Target, a bacterial CMP/dCMP-type deaminase domain-containing protein: MKQDKNFIRDAIEMAKSSKLKGNLPYGCILVNKEGEVVLKGENTINTDHDMLAHAEINMLSEASKIFSHSDLSSFTIYTSDEPCPMCASAIYWTGVGKLVYGLSKPEYYNIVGKENPNWVFEISAREVLAKGRRNVEVVGPILEEEAAKLHVN

Starting minibinder: MLTLEEFAEEHLRFIAFARGIDPSALDLSDPELREGTRETGAEFYRKQGGDPEEAKRVFDRLFN

Co-folded model of the target and the binder:
Amino acid sequence: MKQDKNFIRDAIEMAKSSKLKGNLPYGCILVNKEGEVVLKGENTINTDHDMLAHAEINMLSEASKIFSHSDLSSFTIYTSDEPCPMCASAIYWTGVGKLVYGLSKPEYYNIVGKENPNWVFEISAREVLAKGRRNVEVVGPILEEEAAKLHVN
Amino acid sequence: MLTLEEFAEEHLRFIAFARGIDPSALDLSDPELREGTRETGAEFYRKQGGDPEEAKRVFDRLFN
């Protein structure tokens, strides 16, 4: 959808902001049922010295503190990249109802390769979320070429 | 009880791990690596109550 593309571009802007600060190029936003951006997240792994400080984790941890589980069930998280298994699990546990992502993991691996086993973790966000009993709607990839630009040199 | 110098060296190894590479594979002449290590390490040190300009000077020495 046109609105989904605009929100994915917002997530990509957060990824650009993260990269500019010396962190990894990942970003996300949280949108309520009215279509308003209510939170933004960026990767802070390097600035926090914390391997768990993914954009999704940072934002969803904050969202859990300020929104009810019931409210979150009507919200959508938009991510520049398909969430890793940790972040997909966090989406499930927070109760967020919908995930929209930009760059898929298969295309990410086509770009960066799989030579270093430390960063290859091949479980899709759909696989993770499908194991939960509550349905989480998943849309993606969207604007995959635009989302990929932060990983290409 | 890491000294600032010890932290600077550890932060560089941490960045390598976050990128999924062995620290020995880092290109220490890469300006983007140098700036990213310096700025992110200084920001972390500031969050701990330290002087970020002191941290930046230590990182500058690490890269000479």

All structures and binding outcomes here are computed predictions, not laboratory measurements.

## Trial 1

Problem: What does E39Y do to the binder's predicted affinity?

Solution: It raises it. Glu39, in binder helix 2, has no steady target contact, whereas Tyr39 lies against target Lys21 and Thr47, probably burying more surface. Binder His11 also shifts its packing from target Asn46 to His49, and binder Phe14 picks up Asn46. This variant becomes the current lead.

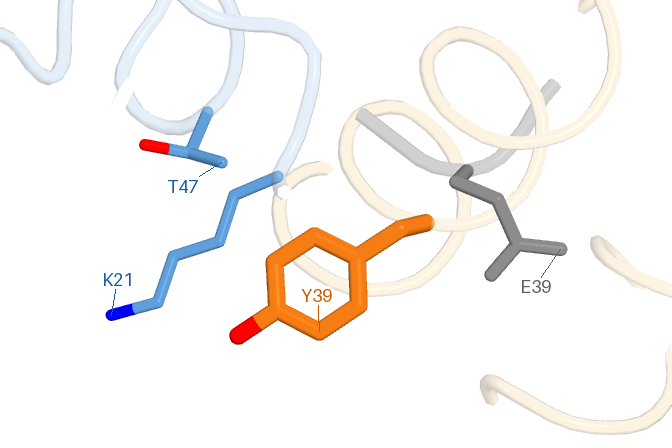
E39Y beside target Lys21 and Thr47, with the old side chain gray, the new one orange and target residues blue. The close-ups each come from a single predicted structure, whose polar contacts are dashed; only those that persist from model to model count as bonds in the text.

## Trial 2

Problem: Is F14M+Y39E predicted to bind better or worse than the current lead?

Solution: Far worse, with no reliable bound arrangement. In the lead, Phe14 of helix 1 nestles among target Ile45, Asn46, His49, Asp50 and Met51. Y39E merely restores the starting residue, which points to F14M: flexible methionine probably cannot replace the broad, rigid ring.

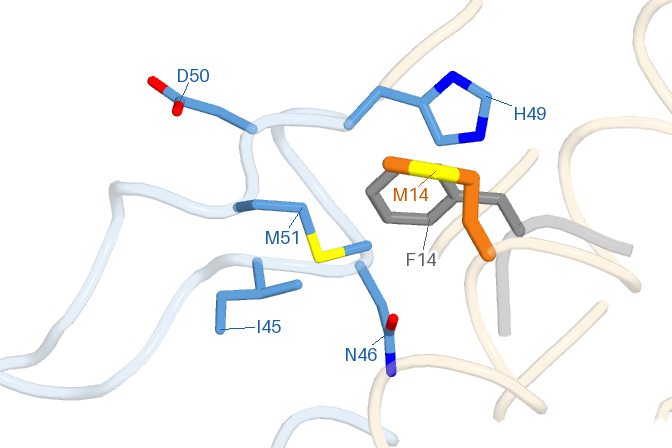
F14M with target Ile45, Asn46, His49, Asp50 and Met51.

## Trial 3

Problem: Does F44M cost any predicted binding?

Solution: Yes, some is lost. Phe44 in binder helix 2 spans target Thr47, Asp48 and His49, but methionine reaches only His49. Binder Tyr39 and Glu43 also lose Thr47, suggesting that the ring helps seat this stretch of helix.

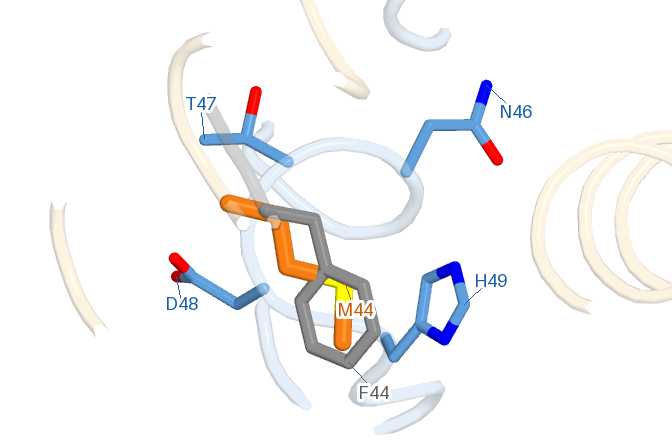
F44M with target Asn46 through His49.

## Trial 4

Problem: How does A18S affect predicted affinity?

Solution: It holds about steady. In binder helix 1, serine keeps alanine's contact with target Met51 and adds a hydrogen bond to Asn46. Two losses may offset this: binder Phe17's backbone hydrogen bond to target Asn118, and binder Phe44's contact with target Thr47. The lead keeps Ala18.

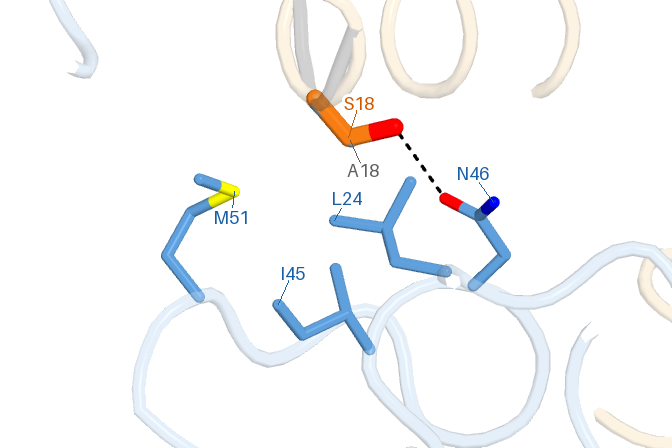
A18S with target Leu24, Ile45, Asn46 and Met51.

## Trial 5

Problem: Is T40S+F44Y expected to bind better or worse than the current lead?

Solution: Better, and both helix 2 changes carry forward. Like the residues they replace, Ser40 meets target Gly22, Asn46 and Thr47, and Tyr44 covers target Thr47, Asp48 and His49. Binder Tyr39 loses Thr47. These contacts do not explain the gain, and neither change can be credited alone.

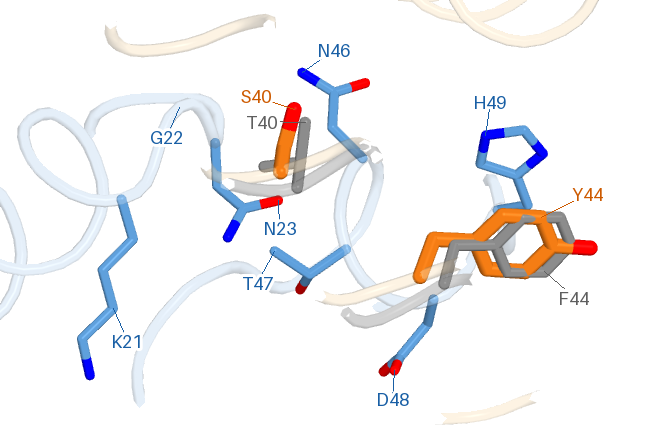
T40S+F44Y with target Gly22 and Asn46 through His49.

## Trial 6

Problem: Does F14Y cost anything in modelled binding?

Solution: No, it stays about level. The new hydroxyl allows hydrogen bonds to the backbone of target His49, Asp50 and Met51, while packing against Asn46 and Asp50 drops away. The bonds may only repay the cost of stripping water from the hydroxyl. The lead keeps Phe14.

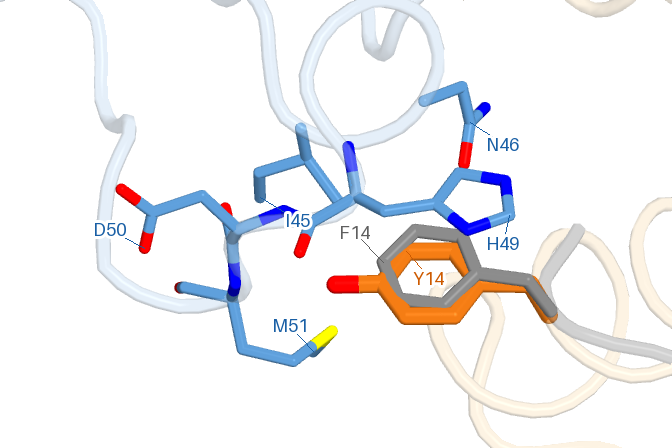
F14Y with target Ile45, Asn46, His49, Asp50 and Met51.

## Trial 7

Problem: What does A18E+E32S do to predicted affinity?

Solution: It lowers it. Binder Glu18 keeps target Met51, reaches Leu24 and hydrogen-bonds to Trp119, while Ser32 in helix 2 gives up a faint contact with target Lys19. Binder Phe14 loses target Asp50, and binder Gly20 loses its backbone hydrogen bond to target Asn116. The long, charged glutamate may unsettle its neighbors, though either change could be responsible.

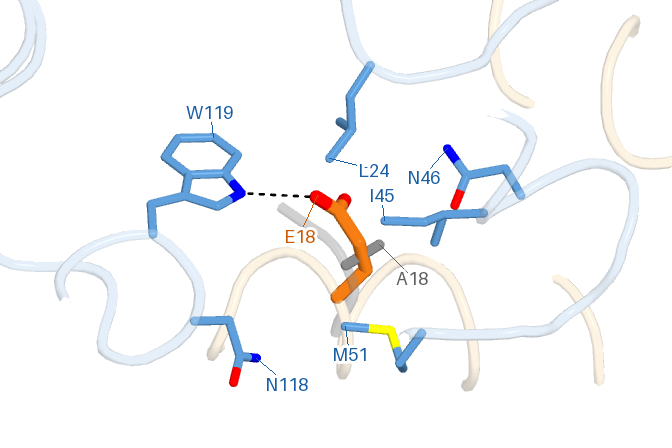
A18E with target Leu24, Met51 and Trp119.

## Trial 8

Problem: Is E32R predicted to bind better or worse than the current lead?

Solution: Worse. Binder Glu32 only grazes target Lys19, and arginine grazes target Asn153 instead. Such slight contacts explain little, but reversing the charge may remove a longer-range attraction to the lysine.

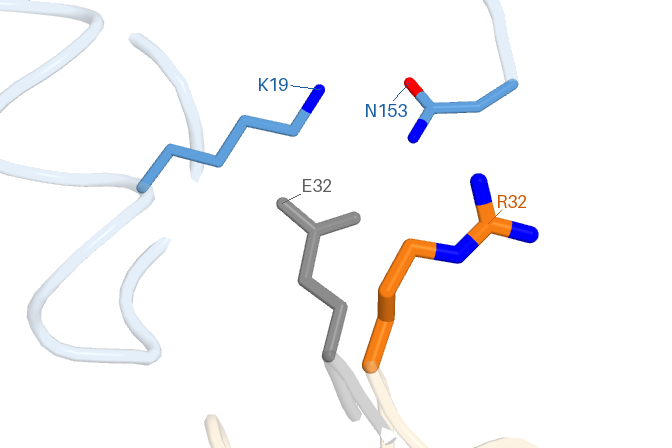
E32R with target Lys19 and Asn153.

## Trial 9

Problem: Does F17Y sacrifice any predicted binding?

Solution: No, it holds. Either ring at this helix 1 position rests on target Met51, and the backbone hydrogen bond to target Asn118 persists. The added hydroxyl appears to find no partner. The lead keeps Phe17.

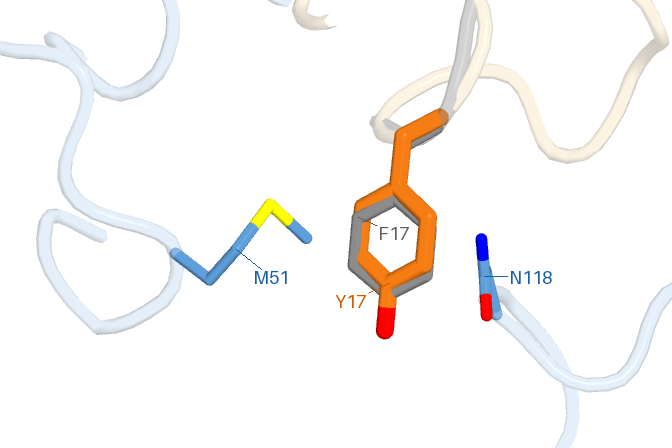
F17Y with target Met51 and Asn118.

## Trial 10

Problem: What does A18S do to predicted affinity now that the lead carries T40S+F44Y?

Solution: It raises it, and Ser18 joins the lead. The small hydroxyl again adds a hydrogen bond to target Asn46 while preserving contact with Met51. Since serine made the same contacts in trial 4, its value seems to depend on the surrounding interface.

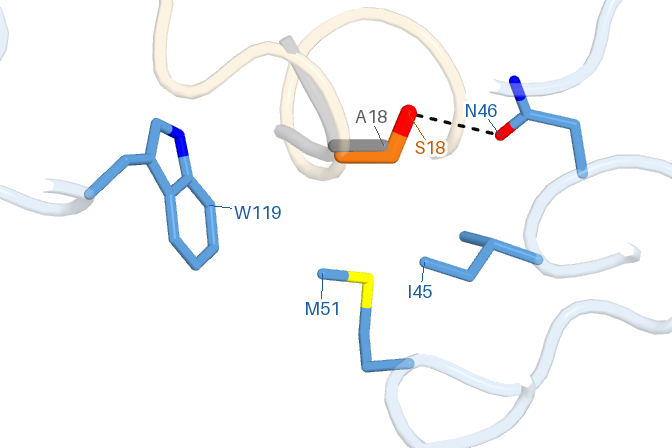
A18S with target Ile45, Asn46, Met51 and Trp119.

## Trial 11

Problem: Is G20N+S40L expected to bind better or worse than the current lead?

Solution: Far worse, and the binder cannot be placed with confidence. In the lead, Ser40 sits against target Gly22, Asn46 and Thr47, while loop residue Gly20 skims target Asn116, Asn118 and Trp119. Leucine may be too bulky, or the loop may need glycine; this pair cannot distinguish the two.

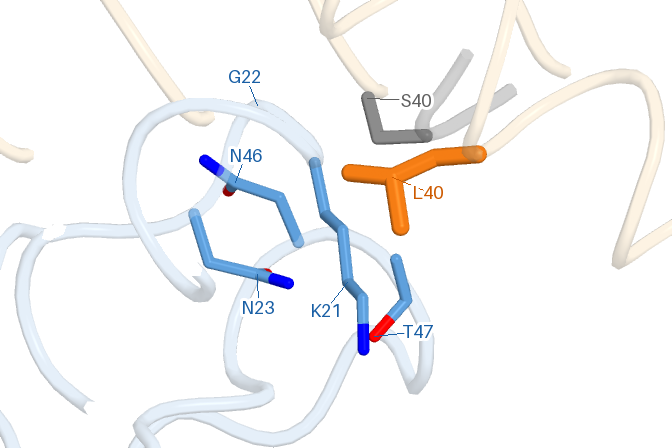
S40L, overlaid on the earlier design's pose, with target Gly22, Asn46 and Thr47.

## Trial 12

Problem: With binder Ser18 in place, does F14Y cost any predicted binding?

Solution: No, it is about the same. Tyrosine again bonds to the backbone of target His49, Asp50 and Met51, this time retaining Asn46. Its packing against Asp50 is lost, as is binder His11's against target His49. Extra hydrogen bonds again bring no net benefit, and Phe14 stays.

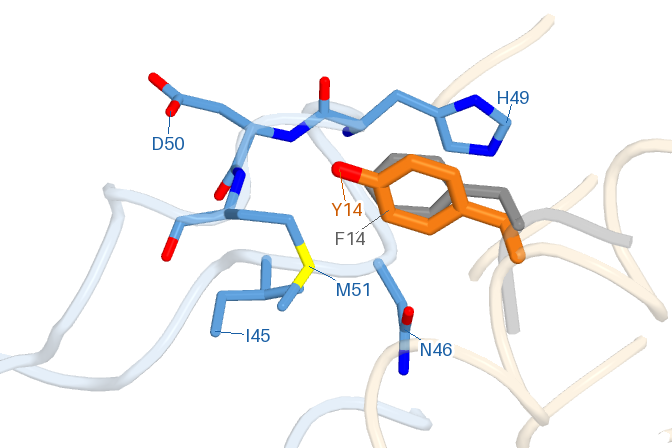
F14Y with target Ile45, Asn46, His49, Asp50 and Met51.

## Trial 13

Problem: How does H11F+Y44F affect computed affinity?

Solution: It lowers it. In binder helix 1, Phe11 touches target Asn46 and His49 but cannot make histidine's hydrogen bond to His49. Binder Phe44 keeps target Asp48 and His49 but loses Thr47. Each change removes a polar group, and either loss could matter.

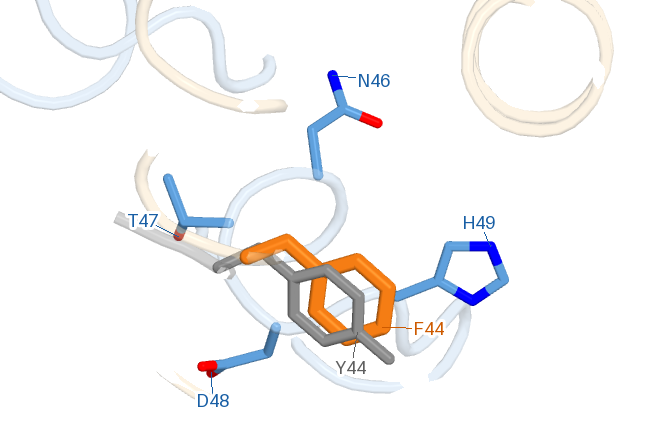
Y44F with target Asn46 through His49.

## Trial 14

Problem: Is G20E predicted to bind better or worse than the current lead?

Solution: Worse. Glutamate presses against target Asn116 and Trp119, which binder Gly20 only brushes, so more contact is no guarantee of improvement. The loop may rely on backbone angles that glycine adopts most easily, an idea also compatible with trial 11.

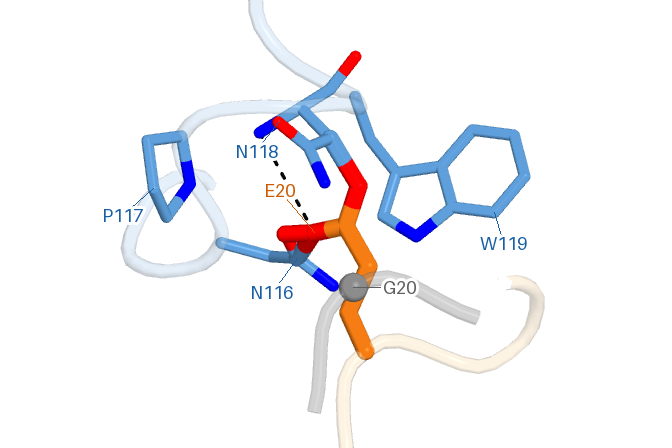
G20E with target Asn116 through Trp119.

## Trial 15

Problem: Does F14D+F17L cost any predicted binding?

Solution: Yes, a great deal, and no trustworthy complex emerges. The binder loses both rings that lie against target Met51. Aspartate also puts a short, charged side chain near target Asp50, where repulsion and poor filling are plausible. That fits trial 2, although F17L may contribute.

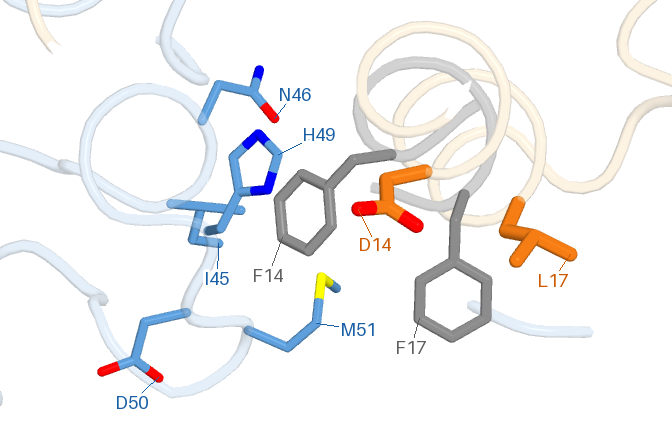
F14D+F17L, overlaid on the earlier design's pose, with target Ile45, Asn46, His49, Asp50 and Met51.

## Trial 16

Problem: What does I15V+R19F do to predicted affinity?

Solution: It raises it, and both helix 1 changes enter the lead. Valine keeps isoleucine's contact with target Asn46. Binder Arg19 scarcely reaches target Trp119, whereas Phe19 settles against target Leu24. This new hydrophobic contact is a plausible reason, but neither change is tested alone.

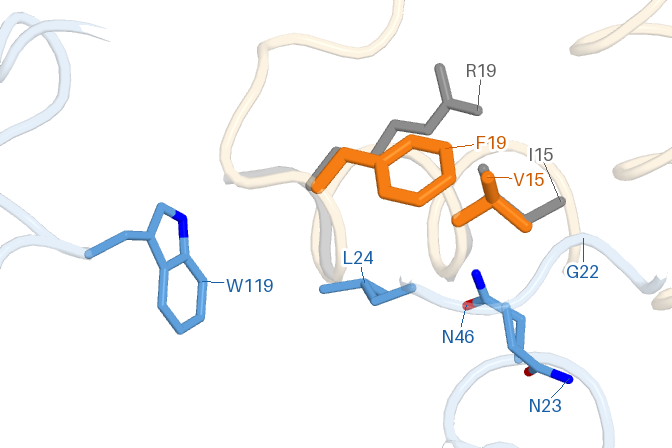
I15V+R19F with target Leu24, Asn46 and Trp119.

## Trial 17

Problem: Is Y44N expected to bind better or worse than the current lead?

Solution: Worse. Asparagine touches target Thr47 and hydrogen-bonds to its backbone, but gives up tyrosine's reach to Asp48 and His49. Binder His11 also loses both its packing and its hydrogen bond with His49. As in trial 3, the ring seems to support neighboring contacts.

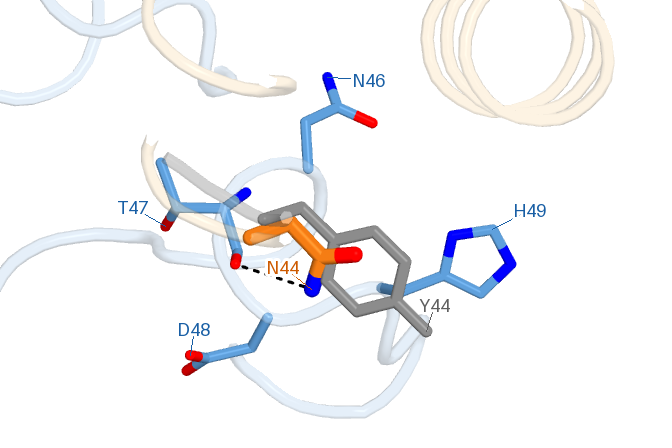
Y44N with target Asn46 through His49.

## What this target wants

The best design carries I15V+S18's parent change A18S+R19F+E39Y+T40S+F44Y and is predicted to bind far better than the start, with a confidently modelled interface.

Final sequence: MLTLEEFAEEHLRFVAFSFGIDPSALDLSDPELREGTRYSGAEYYRKQGGDPEEAKRVFDRLFN

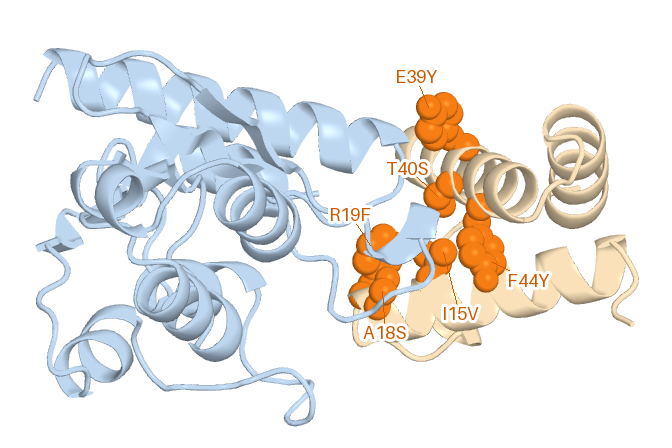
The final complex, with the target pale blue, the binder pale orange and side chains that differ from the start as orange spheres.

The predictions favor a binder whose two helices cover the target from Ile45 to Met51. Aromatic rings at binder positions 14 and 44 appear central: the first sits among target Ile45, Asn46, His49, Asp50 and Met51, and the second, tyrosine in the best design, spans Thr47 to His49. Phenylalanine and tyrosine do about equally well at 14, and also at 17, beside target Met51.

Around these rings, the favored binder has small residues: Ser18 hydrogen-bonded to target Asn46, Ser40 against target Gly22, and Gly20 in the loop. It keeps His11's hydrogen bond to target His49, Glu32 near target Lys19, and Lys47's salt bridge with target Asp48, though that bridge is never tested. At the edges, binder Tyr39 adds packing against target Lys21, and binder Phe19, introduced with Val15, against target Leu24.

The predictions argue against removing the ring at binder position 14 or 44, putting glutamate at 20, or reversing the charge at 32. Leucine at 40, glutamate at 18 and phenylalanine at 11 are also suspect, though each appears only alongside another change.